Scientist: The target is a pectinesterase inhibitor domain-containing protein from the IRL clade.

Target sequence: MAVEKSTKAQNYLKNLVNKYPSSKALKECSTYSYDACVSNFKVSLAELDEDRESASYDAFVAGDEPNRCDSLLAGEKKVNDSSISSLNDEMKFLSHVAVLVIARLPQ

Starting minibinder: MSEEEKEEERIKELFNTILESVEIQLKRDIDAGFPEELIQAFKDRIEELKAGGPINNVKPLRELHHALIAAWRAA

Folding the sequences together gives this model.
């Protein structure tokens, strides 16, 4: 679920870049930040059966990327779209949920 | 497909998934202007692990992935 939702959020942000082509913050969010977020969720899922602690760490650090995205946009102040903040909040929530779920798995 | 071939395919897929994340993180570190010596050490280690193949190198690649993340977080 987290991989699917983070991928959809990234696609939305990539489409939004077309509306704000001069925004370096939005471009970094939609590429570097969300590439890392999605990839860390993917790695977490792929290693869950082999190494639960690594899966938990990777899910945890995936949530750093939405926070970085919010900071870049706030500092740049070229993009005014509240849906971006909502997507970033959802990704951080999914990161926290993933960590909690991993902690409860029998191993 | 034999049980051994299924396990090897799973290991290869896991290695490639981690490698994709490693390369994403390395690109961010390069673009952020991390010291060239550090970047070259990461590149050399990546190539060493790719050359050794996936079967025995998942754990070292995972460790490299976390080292890249740790370097990013320290900056």

Colleague: The structures and binding changes discussed here are a computational model's predictions, not observations.

Scientist: For the first round, explain what Q25K with R73K does to binding.

Colleague: It greatly enhances predicted binding. On binder helix 1, Gln25 has no steady partner, whereas Lys25 lies against target Ala36 and hydrogen-bonds to Ser39 and Asn40. On helix 3, Lys73 keeps the salt bridge that arginine makes with target Asp64. Some other contacts shift, including the loss of binder Ser21's bond to target Asn40. Lys25 looks the likelier contributor, but the mutations come together, and both enter the parent sequence.

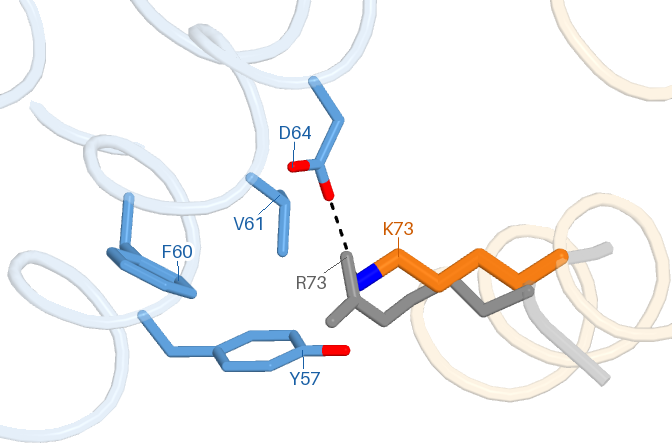
R73K beside target Tyr57, Val61 and Asp64, with the old side chain gray, the new one orange and target residues blue. The close-ups each come from a single predicted structure, whose polar contacts are dashed; a bond that most other predictions lack is treated as absent in the text.

Scientist: Is R28Y with R62Y something I'd regret ordering?

Colleague: Probably; predicted binding gets far worse. Binder Arg28, on helix 1, rests on target Tyr32 and pairs with Glu65. Binder Arg62, on helix 3, forms salt bridges with an acidic target patch of Glu47, Glu50 and Asp51. The variant cannot be placed reliably, but neutral tyrosines could not keep those charge pairs. The parent sequence stands.

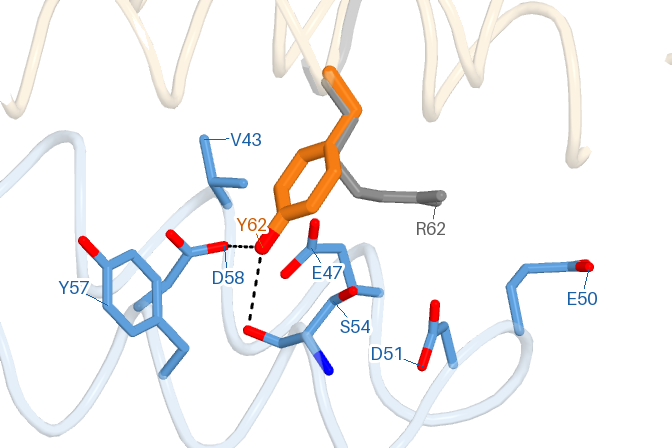
R62Y near target Glu47, Glu50 and Asp51.

Scientist: Is it true that E20S with D31L would leave binding unaffected?

Colleague: No, it is predicted to drop sharply, so neither is kept. Both sit on binder helix 1. Glu20 only grazes target Lys42, and serine makes no lasting contact. Leucine at 31 still touches target Tyr32 but loses aspartate's hydrogen bond to it. That bond may matter, though the effect of removing Glu20 cannot be separated out.

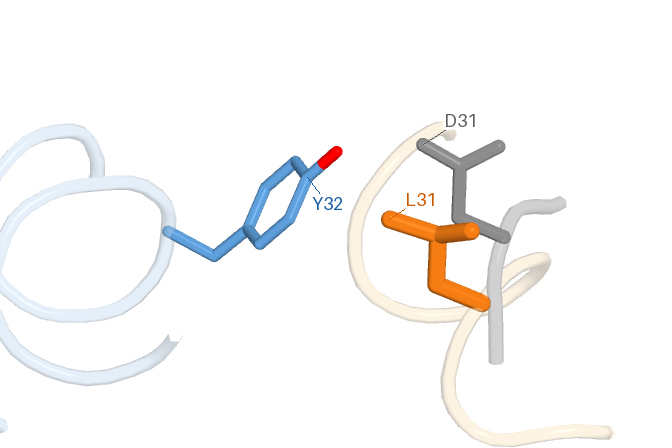
D31L beside target Tyr32.

Scientist: Does the variant with R62L and H66E bind less well than the parent sequence?

Colleague: Yes, far less well in the prediction, with no dependable bound arrangement. Leucine cannot replace binder Arg62's salt bridges. Binder His66, a turn along helix 3, contacts target Tyr57 and hydrogen-bonds to Asp58, so a glutamate there would plausibly be repelled. Both mutations are dropped.

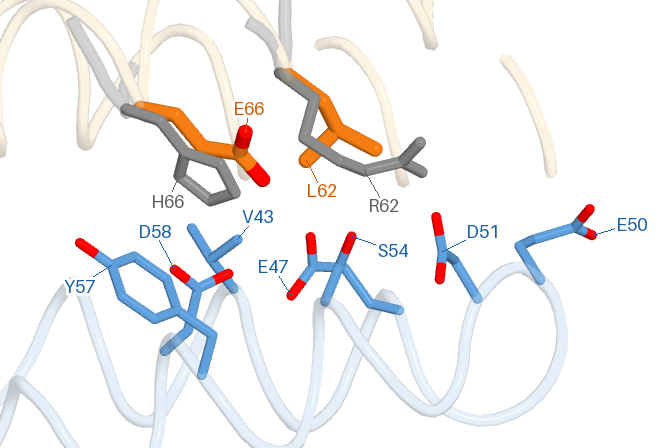
R62L and H66E near target Glu47, Asp51, Tyr57 and Asp58.

Scientist: Is R28G with R62L an upgrade or a downgrade?

Colleague: A large predicted downgrade, and it is set aside. Its position on the target is uncertain, but it lacks both the arginine that pairs with target Glu65 and the one facing the acidic patch. Glycine also leaves no side chain to cover target Tyr32 and may loosen the binder's first helix.

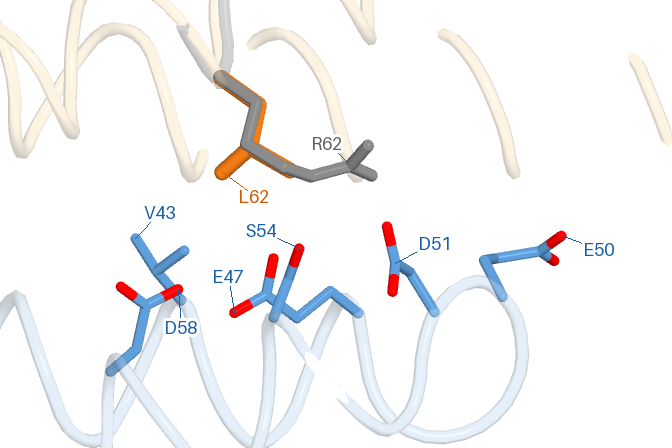
R62L near target Glu47, Glu50 and Asp51.

Scientist: Explain what K25I with R28K does.

Colleague: It severely impairs modelled binding, so the parent sequence stays. Isoleucine's side chain cannot make binder Lys25's hydrogen bonds to target Ser39 and Asn40. Lysine at 28 retains the charge but lacks arginine's flat tip, which may suit target Tyr32 and Glu65. Without a trustworthy structure for the variant, either loss could be responsible.

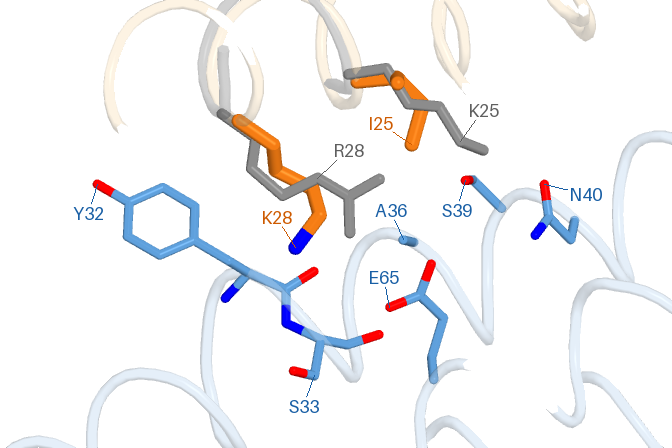
R28K and K25I, laid onto the parent sequence's pose, near target Tyr32, Ser39, Asn40 and Glu65.

Scientist: Would I regret ordering S21A with K25D?

Colleague: Probably; computed binding is far worse, and the pair is discarded. On binder helix 1, Ala21 loses serine's hydrogen bond to target Ser39. Binder Asp25 merely brushes target Ala36, giving up the bonds to Ser39 and Asn40, although binder His65 picks up the latter partner. Aspartate is probably too short, and its charge may suit this acidic target face poorly.

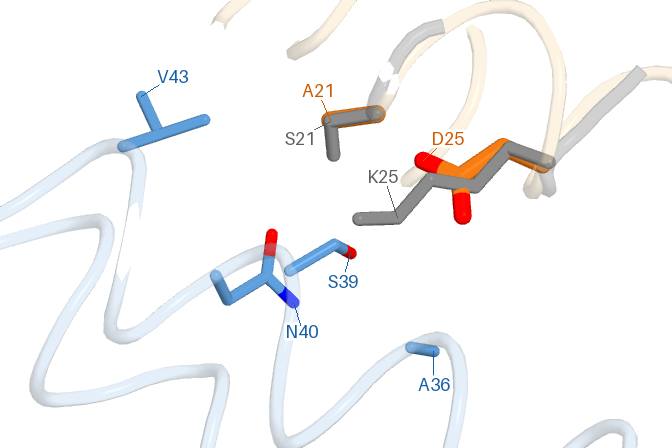
K25D and S21A near target Ala36, Ser39, Asn40 and Val43.

Scientist: Would S21N with I24M leave binding unaffected?

Colleague: No, predicted binding falls steeply, and neither is retained. In the parent sequence, Ser21 bonds to target Ser39, and Ile24, a turn along helix 1, leans on target Asp35. The longer replacements might fit badly, but no reliable complex emerges to show the cause.

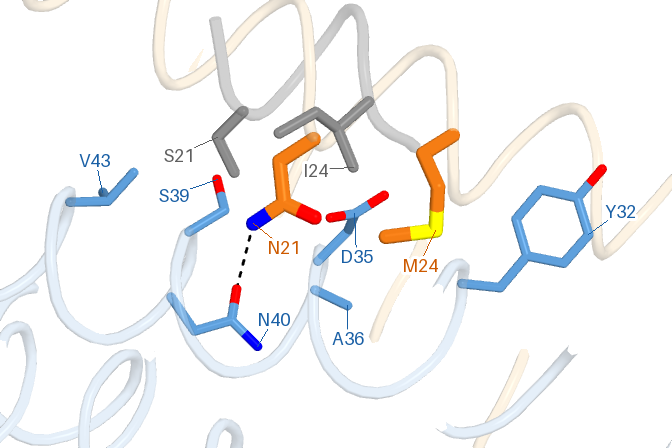
S21N and I24M near target Asp35, Ala36 and Ser39.

Scientist: Does the variant with L14M and K73Q bind less well?

Colleague: Yes, it is predicted to bind less well, so the parent sequence holds. On binder helix 1, Met14 keeps leucine's contacts with target Ala46 and Glu50 but loses Glu47. Binder Gln73 only skims target Tyr57, Val61 and Asp64. Its missing salt bridge to Asp64 is a plausible cost.

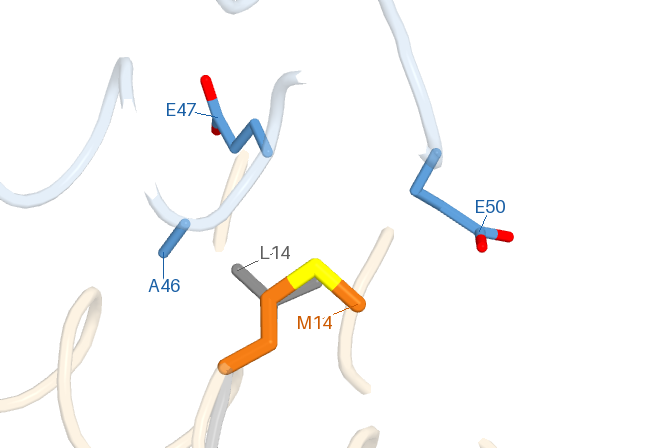
L14M beside target Ala46, Glu47 and Glu50.

Scientist: Is the combination of L14R, T17V and S21A an upgrade or a downgrade?

Colleague: A predicted upgrade, and these helix 1 mutations all join the parent sequence. Binder Arg14 still lies against target Ala46 and Glu50, and adds a hydrogen bond to Ala46's backbone and a salt bridge to Asp49. Binder Val17 covers target Lys42, Val43 and Ala46 as threonine does, perhaps better matching their nonpolar surfaces. Binder Ala21 again gives up the bond to target Ser39, so that bond appears dispensable here, which points toward K25D in the earlier pairing.

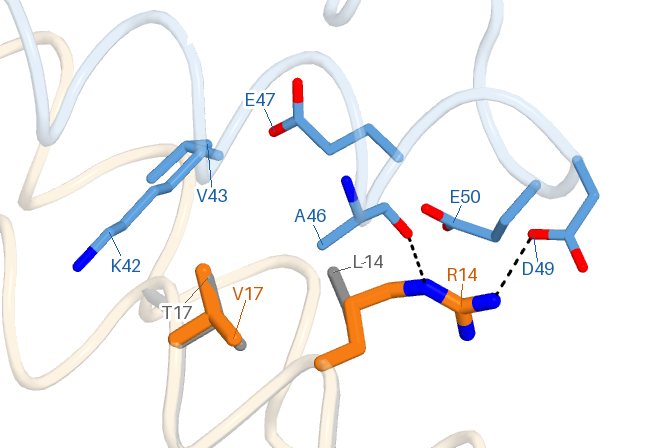
L14R and T17V near target Lys42, Val43, Ala46, Asp49 and Glu50.

Scientist: Explain what R14L with K73R does.

Colleague: It strongly impairs predicted binding and is not carried forward. Both mutations restore starting residues. Binder Leu14 regains contact with target Glu47 but loses the Asp49 salt bridge and the Ala46 backbone bond, while binder Arg73 still pairs with target Asp64. The contacts implicate position 14, though a preference for lysine at 73 remains possible.

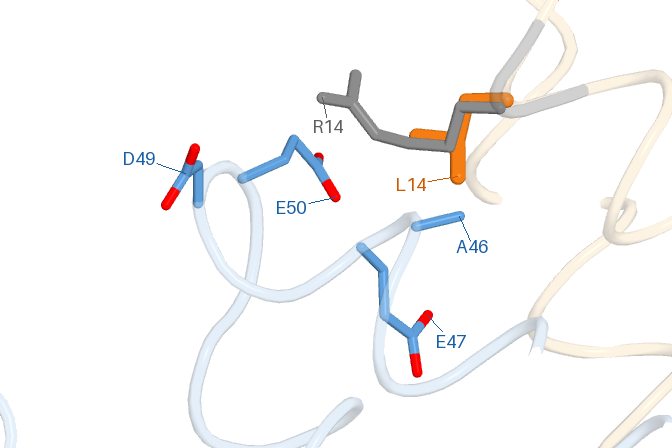
R14L beside target Ala46, Glu47, Asp49 and Glu50.

Scientist: Is K25N with K73N an order I'd regret?

Colleague: Probably; binding is expected to get much worse, leaving the parent sequence in place. Neither asparagine holds a steady contact, so position 25 loses target Ala36, Ser39 and Asn40, and position 73 loses target Asp64. Binder His65 again bonds to target Asn40 without rescuing the result. Polarity alone seems a poor substitute for lysine's reach and charge.

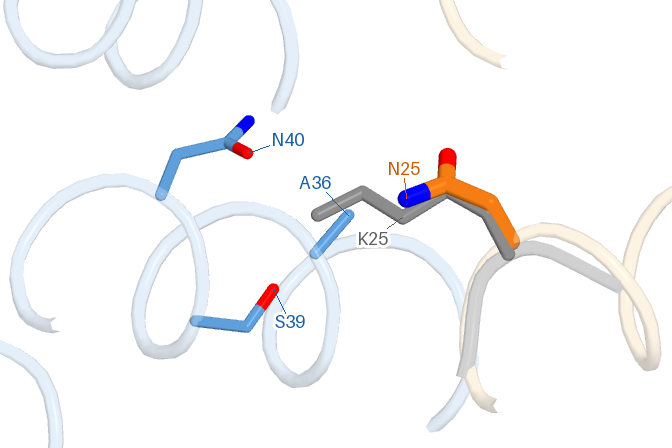
K25N near target Ala36, Ser39 and Asn40.

Scientist: Is it true that D29M with L64A would make no difference?

Colleague: No, predicted binding rises, and both enter the parent sequence. Neither binder position, 29 on helix 1 or 64 on helix 3, steadily touches the target before or after, so the contacts don't explain the gain. An effect on the binder's own fold is possible, since methionine favors helices more than aspartate does.

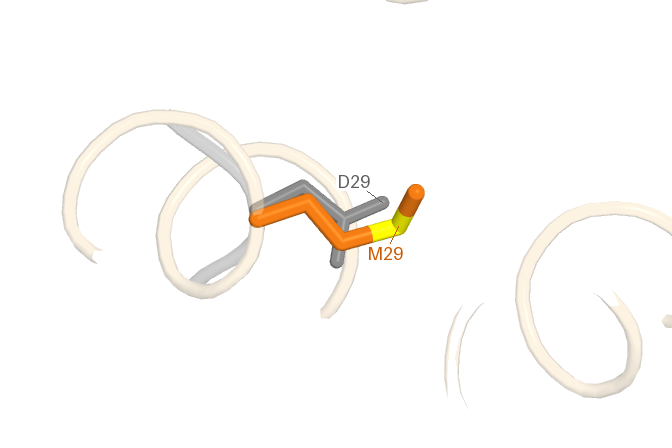
D29M, with no target residue close enough to be drawn.

Scientist: Does the variant with D31N and R62E bind less well than the parent sequence?

Colleague: Yes, far less well by prediction, and it is dropped. Binder Asn31 touches target Tyr32 without the hydrogen bond. Binder Glu62 puts negative charge beside target Glu47 and Asp51, probably turning attraction into repulsion. Binder Arg14 also loses its backbone bond and the salt bridges it has in this parent sequence, to target Asp49 and Glu50. A new pairing of binder Lys59 with target Asp51 apparently cannot compensate.

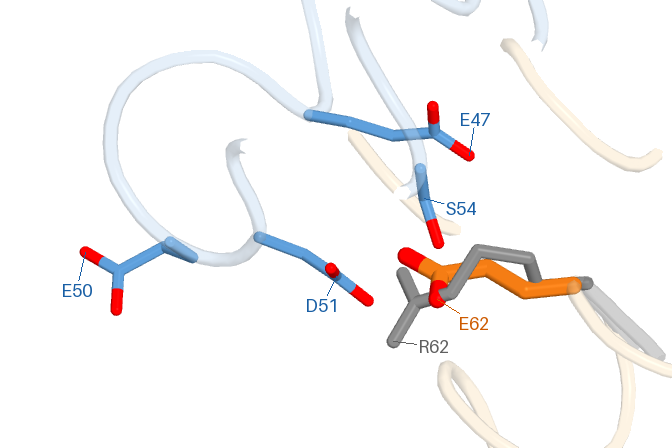
R62E near target Glu47, Glu50, Asp51 and Ser54.

Scientist: Are R14A, K27S and R62E together an upgrade or a downgrade?

Colleague: A large computed downgrade, so none is kept. Lys27, on binder helix 1, hardly reaches target Tyr32, but binder Arg14 and Arg62 both engage the acidic patch. The variant has no convincing placement. Every mutation makes the binder more negative, which plausibly works against it here.

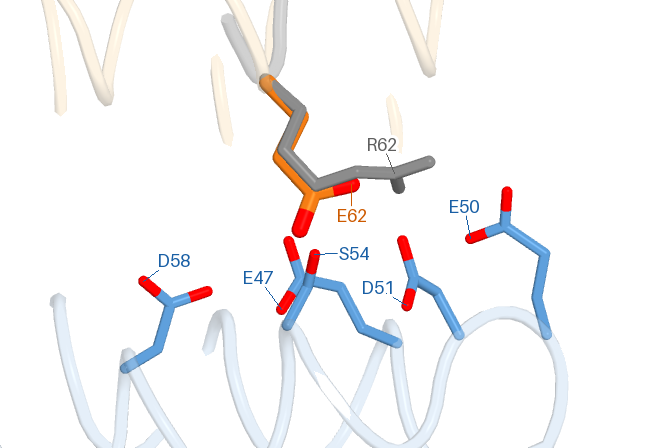
R62E, laid onto the parent sequence's pose, near target Glu47, Glu50 and Asp51.

Scientist: Explain what A21H, K25I and R28Y do together.

Colleague: They greatly weaken predicted binding and are not adopted. The bound geometry is unresolved, so the reasons are inferences. Histidine may crowd target Ser39 and Val43, which alanine just brushes. Isoleucine forfeits the hydrogen bonds to target Ser39 and Asn40, and tyrosine forfeits the salt bridge to target Glu65.

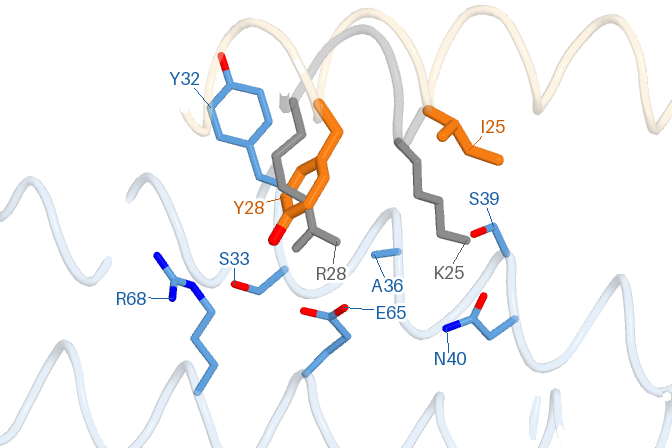
R28Y and K25I, laid onto the parent sequence's pose, near target Tyr32, Ser39, Asn40 and Glu65.

Scientist: Would I regret ordering A21S with R62Y?

Colleague: Probably; modelled binding gets far worse, and the parent sequence remains. Binder Ser21 recovers its bond to target Ser39. Binder Tyr62 nestles against target Val43 and Glu47 and hydrogen-bonds to Asp58 and Ser54's backbone. But binder Arg62's salt bridges vanish, and Arg14 loses its bonds to target Ala46 and Asp49. The new contacts seem unable to replace charge pairing.

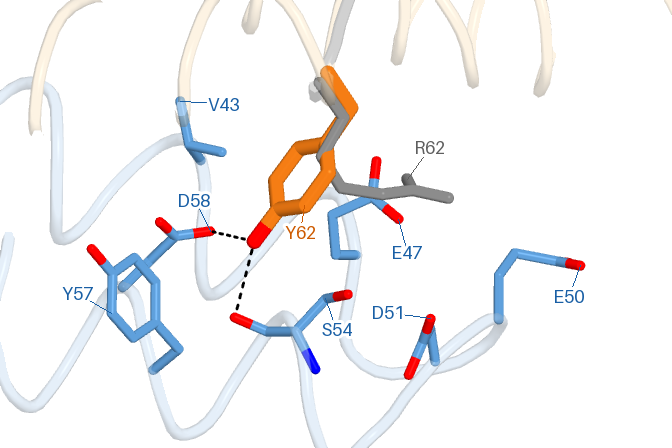
R62Y near target Val43, Glu47, Ser54 and Asp58.

Scientist: Which design comes out best overall?

Colleague: The one carrying L14R, T17V, S21A, Q25K, D29M, L64A and R73K. It has a confidently modelled interface and is predicted to bind far better than the start.

Final sequence: MSEEEKEEERIKERFNVILEAVEIKLKRMIDAGFPEELIQAFKDRIEELKAGGPINNVKPLREAHHALIAAWKAA

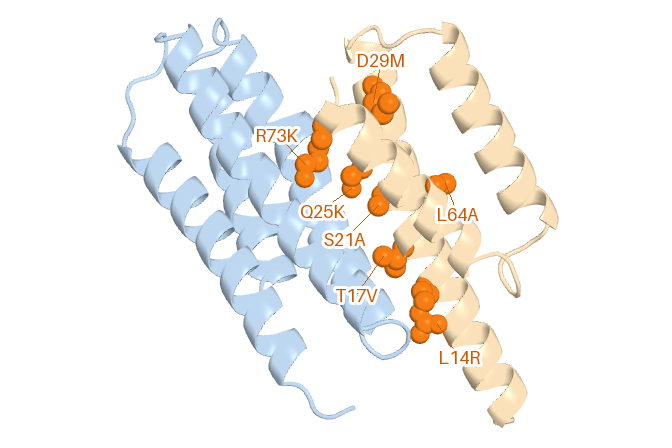
The whole final complex, with the target pale blue, the binder pale orange and side chains that differ from the start as orange spheres.

Scientist: So what does this target want from a binder?

Colleague: The predictions favor long, positive side chains on helices 1 and 3, though no round isolates a single mutation. Binder Arg14 and Arg62 engage the target's Glu47, Asp49, Glu50 and Asp51. Binder Arg28 meets target Glu65, Lys73 meets target Asp64, and Lys25 reaches target Ser39 and Asn40.

Around them, the favored design keeps hydrogen bonds from Asp31 to target Tyr32 and from His66 to target Asp58, with a small residue at 21. Packing comes from binder Val17, Ile18 and His65 around target Val43, Ile24 against target Asp35, and Trp72 against target Arg68.

The predictions disfavor variants with acidic residues at binder positions 25, 62 or 66, neutral replacements for those arginines and lysines, or extra bulk at 21.